Designing a minibinder against a Bacillales response regulator

The target was a putative two-component system response regulator from Bacillales, possibly one domain of the full protein. The binding site combined a strand edge, a neighbouring helix and nearby loops. All structures and binding outcomes described here came from computational prediction, and none was measured.

Target sequence: MISIAIVEDDNREANILKAYIKKYGSETAQSFQITLYDDGFKLLDNYKPIHDIIFMDIEMPHLDGMEAAKKLRKLDDVVTLIFVTNMANYAIKGYEVDALDFIVKPVRYSTFRMKFKKAIERISTNEDIEIVVSRRSGIVRLTSRQIIYIEVVGHKLTYHLTDGVIEGHGSLTDLEKQLHNNDFLRSHASYLINPQYISHVQGYTVTMTNGDELRISRPRKKKFLQQLAEILGEGRDMQL

Starting binder, 74 residues: MEFDPELEPDPSPGSNRPDFRLELERTPKPDDSDDDDETDVDLSFSIKGGSLRNRSVRRAVAAFLRAALEEMDR

Folding the sequences together gives this model.
Amino acid sequence: MISIAIVEDDNREANILKAYIKKYGSETAQSFQITLYDDGFKLLDNYKPIHDIIFMDIEMPHLDGMEAAKKLRKLDDVVTLIFVTNMANYAIKGYEVDALDFIVKPVRYSTFRMKFKKAIERISTNEDIEIVVSRRSGIVRLTSRQIIYIEVVGHKLTYHLTDGVIEGHGSLTDLEKQLHNNDFLRSHASYLINPQYISHVQGYTVTMTNGDELRISRPRKKKFLQQLAEILGEGRDMQL
Amino acid sequence: MEFDPELEPDPSPGSNRPDFRLELERTPKPDDSDDDDETDVDLSFSIKGGSLRNRSVRRAVAAFLRAALEEMDR
């Protein structure tokens, strides 16, 4: 499920964009996760790379949206950035922060739809998949980007997420196959990790961004490092 | 083997760029190893203020890992 952030201090403007995203979703049979931020500082505070598309207003009272975008690009140079602004003259400056596009207010649905479709098409469908966790309390749907790592003890799976922890039942080997094209790596018989959240590697220990320290098993170390290098390199072969 | 400093990010004064460290050395293997090679490649890297979603960080870490893997094959 595609995750969208809206950074806009005017609630009315934010709700227009939210309504347009929902309208597009109905027309295309897609679901979107929408998160609202009322300033760029809130977006950047403890930034976690969970968004696929960010709509950002440039003129905000506490932090200029162009300055927010510059800071964002030092933390995440992959996320798709679209400016929404009264200031058409910022279109050239959007290139400096690798913005995909600009939308000049007032936002018309026809313009929004065209720009949003372009943004969605730029996002690789292989980068995020939906994981269904069946629990006694019901079904929880996760996106692969929410997962820091998955731990197994016996048949109990623990999903360590950017915003919490969820338990389920199953096989880590089956999850490894399901997440095959989503860059998850097996560091240990007990761990399947998302390299996006690695903060430190030393010897046989991987430290994740949540502070948890995980083991790399000795027989897996070389393959783990090989796979990590392939994922991080621009020439990695994703099909084979 | 010492890491090539050209693969590290070049922090500018006043920059908000991620700070990270890359380090590679050979260490003796544990006594319980059956391997004739008496050394192990000990690597470390850490990332401060950023994530592996940052393209320049990813590129630097990938180059570092490739160098470490070549050292492990010697």

In the starting model, the binder's second strand paired with the target strand running from Ser199 to Gln202, while its helix lay against the target helix spanning Lys221 to Gly233. Each step made substitutions in the best binder so far, the parent, and was compared with it.

1. Following L43P, the complex showed improved predicted binding. On the binder's second strand, Leu43 had packed against target Leu225 and made a backbone hydrogen bond with target Gly203. Proline kept the packing but lost that bond. Next door, binder Asp42 gained a salt bridge to target Lys221, while binder Asp40 and Arg53 lost polar contacts. Proline's rigid ring may have settled this end of the strand into a favourable shape. This variant became the parent.

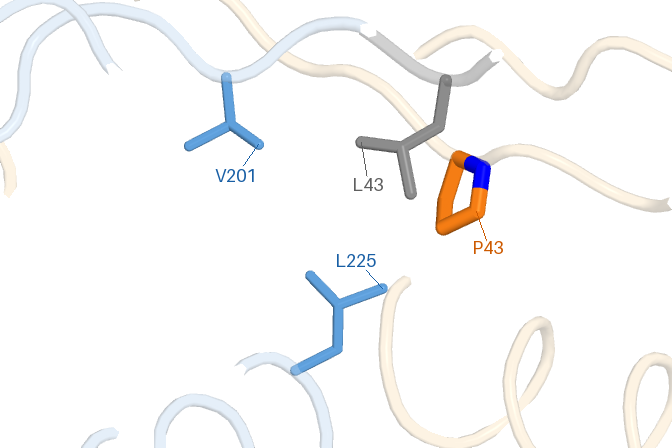
L43P near target Val201 and Leu225, with the old side chain gray, the new one orange and target residues blue. Here and below, any dashes link polar atoms that lie close in one sampled model; the discussion ignores those that don't recur across predictions.

2. The binder with D32N and S46E was predicted to outbind the parent. Loop position 32 had no steady target contact in either form, and Glu46, on the pairing strand, packed on target His200 as serine had. The pose shifted, and binder Ile47 gained packing on target Ser199. A longer side chain might suit the histidine better, but neither substitution was tested alone. Both were carried forward.

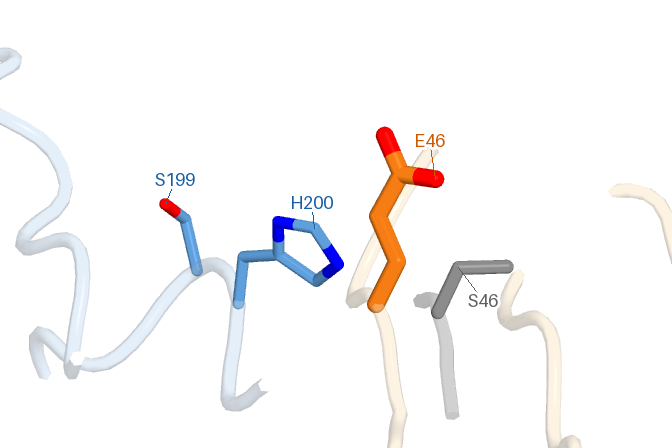
S46E with target Ser199 and His200.

3. All told, the E23V, P43A and I47L variant bound more weakly in the model. Position 23, on the binder's first strand, stayed clear of the target, and Leu47 preserved isoleucine's contacts with target Ser199. Ala43, however, lost proline's packing on target Leu225 and only grazed Val201. That loss was a plausible cause, though not an isolated one. The parent stood.

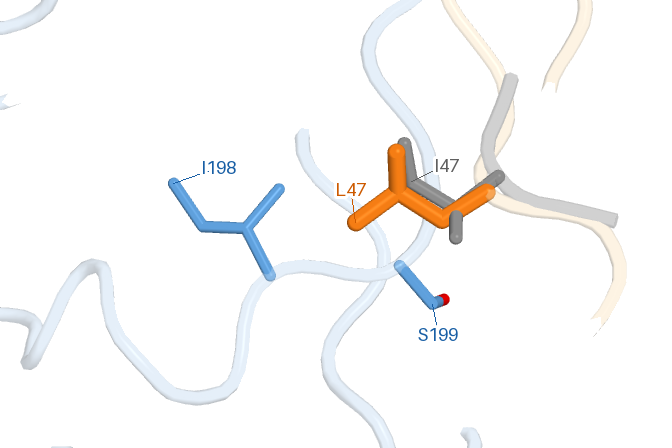
I47L with target Ile198 and Ser199.

4. The predicted change in binding for F20L was essentially nil. Neither side chain at this first-strand position made steady contact with the target. The pose moved and binder Ile47 lost its packing on target Ser199, at no apparent cost. Phe20 stayed.

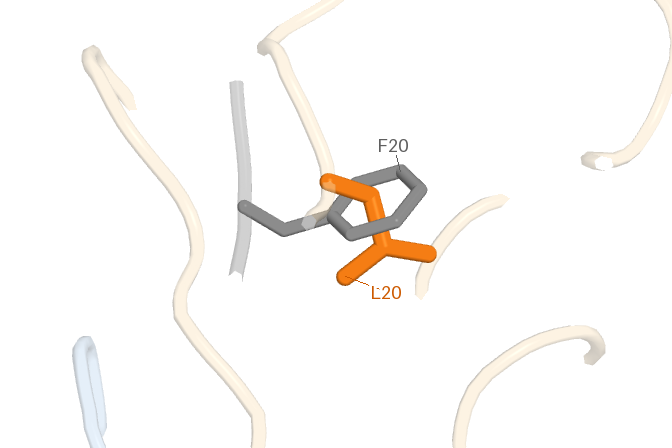
F20L, with no target residue close enough to be drawn.

5. Adding L52M was expected to make binding no different. In the loop before the binder's helix, Leu52 had rested on target Leu232. The longer, flexible methionine also reached target Pro195, Gln196 and Ile198. A broader footprint brought no clear benefit, and the parent was retained.

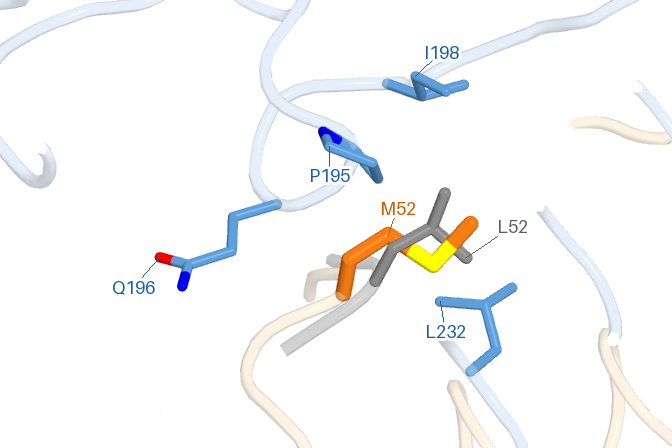
L52M with target Pro195, Gln196, Ile198 and Leu232.

6. The computed verdict on S15D was that binding held steady. This binder loop position had no lasting target contact before or after, so the new charge presumably had little to act on. It was not kept.

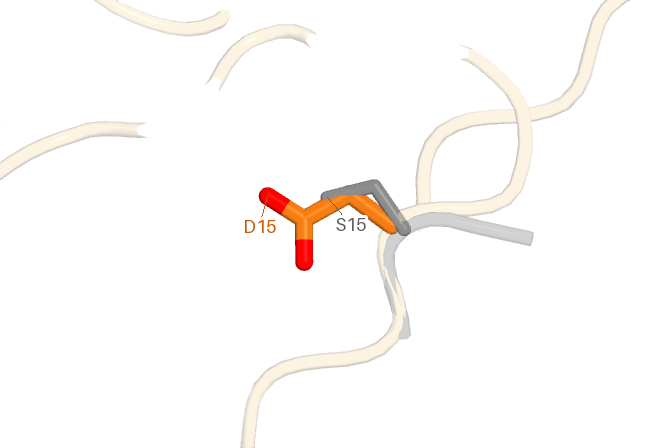
S15D, with no target residue near enough to appear.

7. Following E6L and L65F, the complex showed severely impaired predicted binding. Loop position 6 stayed off the interface. Leu65, in the binder's helix, had fitted against target Leu228 and Ala229, whereas phenylalanine gave up both and met Leu225 instead. The bulky ring probably fitted poorly between the helices, although E6L could not be excluded as a contributor. Both were discarded.

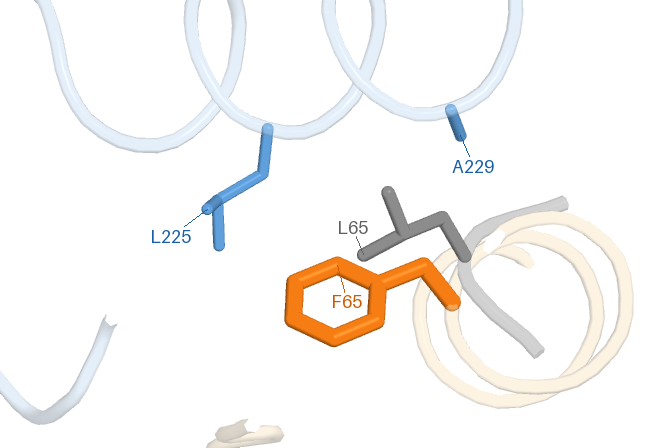
L65F with target Leu225 and Ala229.

8. The binder with R55F and L69D underperformed the parent in the prediction. Both positions lay in its helix. Arg55 had merely brushed target Asp77 and Val78, and phenylalanine found no steady partner. Leu69 had packed on target Leu225 and Gln226; in a shifted pose, aspartate hydrogen-bonded to Gln226 but left Leu225. Trading hydrophobic cover for a charge may have been the larger cost. Neither was kept.

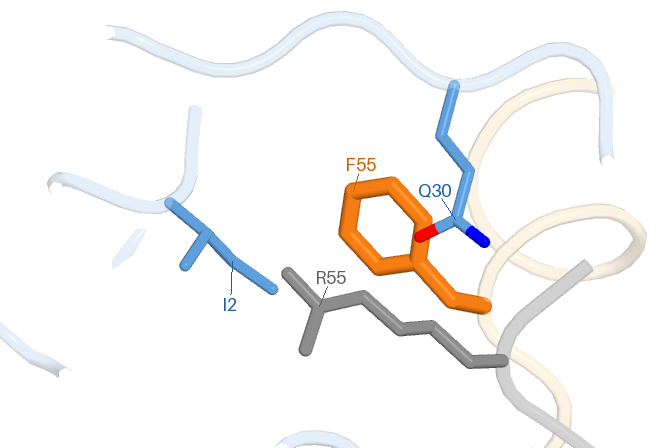
R55F with target Ile2 and Gln30.

9. All told, the D42S and R66H variant was modelled as binding more weakly. On the pairing strand, Ser42 reduced the salt bridge with target Lys221 to a hydrogen bond. In the helix, Arg66 had lightly touched target Ala229 and Gly233, while histidine packed on Ala229. The pose also shifted, bringing binder Arg55 near the like charge of target Arg122. Poorer charge pairing could explain the decline, but the two substitutions were not separated. The parent remained.

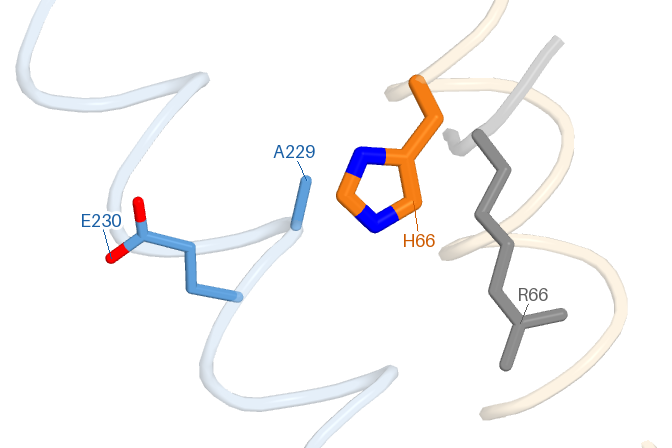
R66H with target Ala229 and Glu230.

10. For E23R, I47L and S56L, the predicted change in binding was a decrease. Binder positions 23 and 56, the latter in the helix, had no steady target contacts either way. As the pose moved, Leu47 kept its backbone bond to target Ser199 but lost the packing. That packing had also vanished harmlessly in step 4, so the contacts did not explain the result. All three were dropped.

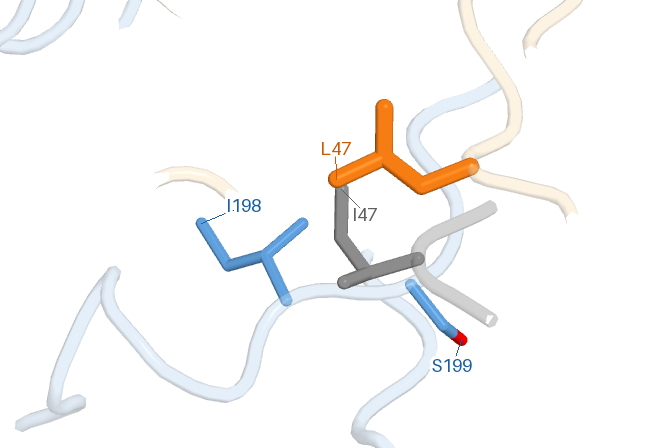
I47L beside target Ile198 and Ser199.

11. Adding P43K and L52E was expected to make binding far weaker. Binder Pro43 and Leu52 had covered target Leu225 and Leu232, respectively. The variant could not be placed on the target with confidence, so no new contacts could be read. Charges facing these leucines would probably be costly to bury, though either substitution might have been responsible. The parent was unchanged.

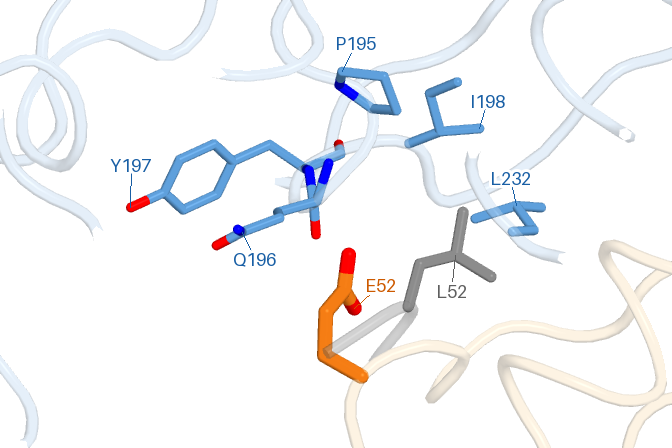
L52E, laid onto the parent's pose, with target Pro195, Gln196, Tyr197, Ile198 and Leu232.

12. With S44D, the verdict was no real change in predicted binding. Ser44, on the pairing strand, had packed on target Gln202. Aspartate kept that contact and added hydrogen bonds to target His200 and Gln202. Such bonds may only replace those that polar groups already make with water. Serine stayed.

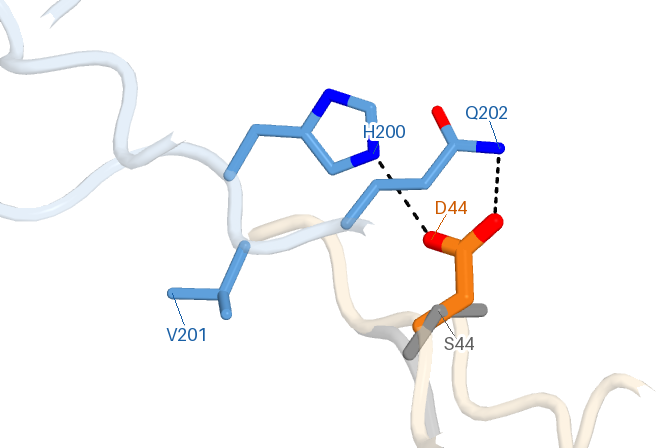
S44D with target His200, Val201 and Gln202.

13. Following F45T, the complex showed greatly impaired predicted binding. From the middle of the pairing strand, Phe45 had packed against target Ile198, Val201 and Leu228. Threonine retained the backbone bond to Val201 but lost all that packing, and the pose shifted. This single substitution suggested that strand pairing needed the support of a large hydrophobic side chain here. Phe45 was retained.

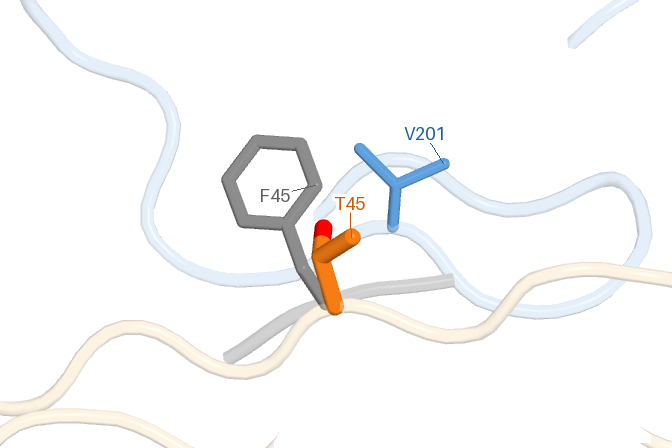
F45T with target Val201.

14. The binder with R17G, E25A and L52M matched the parent in predicted binding. Loop position 17 had no steady target contact, and Ala25, on the first strand, gave up only a glancing touch on target Gln202. Met52 spread over the same target patch as in step 5, again without a net gain. The variant was set aside.

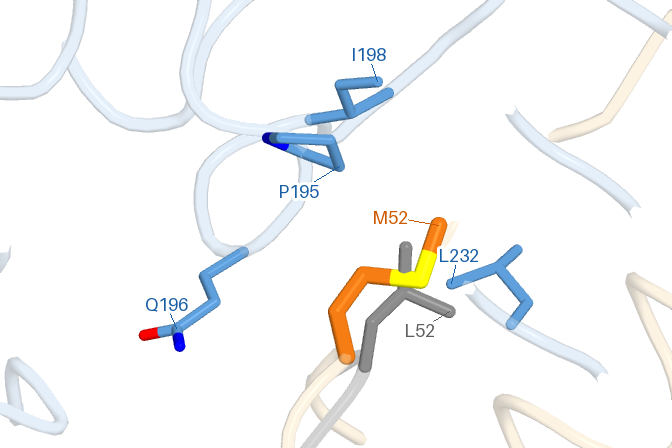
L52M against target Pro195, Gln196, Ile198 and Leu232.

15. All told, the L52M and N54R variant bound no differently in the model. Met52 added target Gln196 and Ile198 to leucine's contact with Leu232. In the same binder loop, Arg54 reached target Asp77, where asparagine had lacked a partner. In the shifted pose, binder Arg55 formed a salt bridge with target Asp98 but also approached Arg122, effects that may have cancelled. The parent stood.

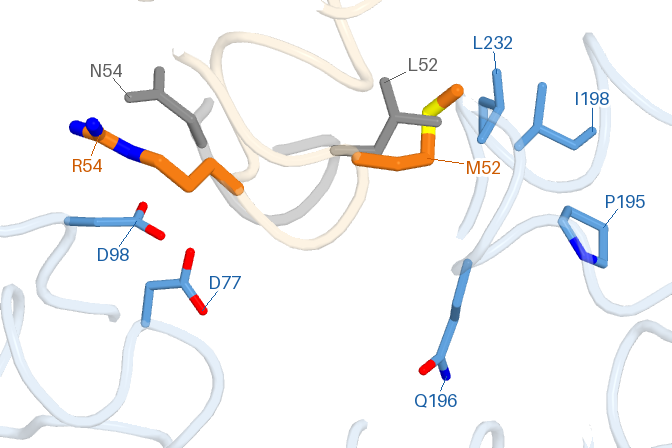
L52M and N54R with target Asp77, Asp98, Pro195, Gln196, Ile198 and Leu232.

16. For E23R, S44V and L52M, the predicted change in binding was an increase. Arg23 now grazed target Gln202, Val44 packed on it as serine had, and Met52 touched target Gln196 as well as Leu232. Binder Asp42 gained a hydrogen bond to the backbone of target Gly203, and binder Met72 packed on target Leu225. Valine favours strand conformations and may have steadied the pairing. L52M alone had been neutral, but the credit could not be divided among the three. All were kept.

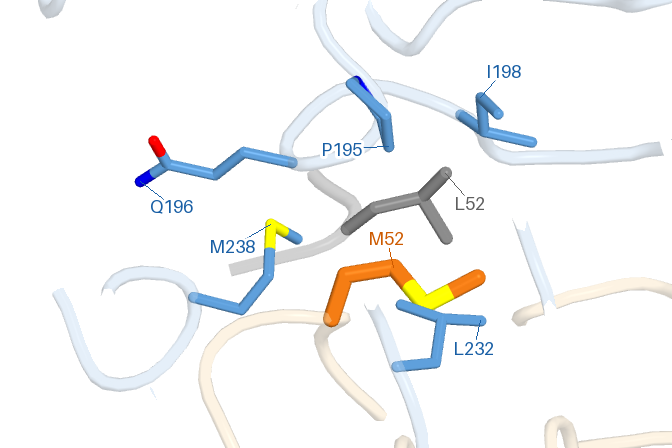
L52M with target Pro195, Gln196, Ile198, Leu232 and Met238.

The binder from step 16 was the best overall, carrying E23R, D32N, L43P, S44V, S46E and L52M. It was predicted to bind far better than the starting design, with a confidently modelled interface.

Final binder: MEFDPELEPDPSPGSNRPDFRLRLERTPKPDNSDDDDETDVDPVFEIKGGSMRNRSVRRAVAAFLRAALEEMDR

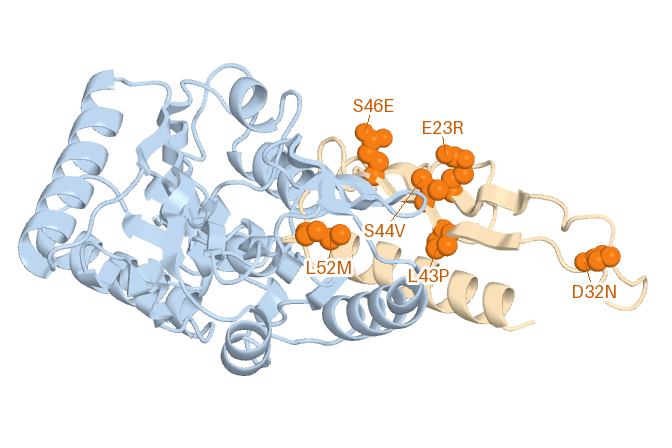
The whole final complex, with the target pale blue, the binder pale orange and side chains that differ from the start as orange spheres.

For this target, the predictions favoured a strand paired with target Ser199 and Val201, backed by hydrophobic packing along the target helix. The clearest need was a large hydrophobic residue at binder position 45, where phenylalanine met target Ile198, Val201 and Leu228. Binder Pro43, Leu69 and Met72 covered target Leu225, binder Leu65 fitted against target Leu228 and Ala229, and leucine or methionine at binder position 52 covered target Leu232. Acidic binder residues Asp42 and Asp73 paired with target Lys221 and Lys222, while Val44, Glu46 and Ile47 completed the favoured binder strand.

The predictions argued against a small polar residue at binder position 45. Less certainly, since these came in combinations, they disfavoured charges at 43, 52 or 69, an aromatic ring at 65, alanine at 43, leucine at 47 and loss of the acid at 42. Extra contacts at the rim did not reliably improve predicted binding.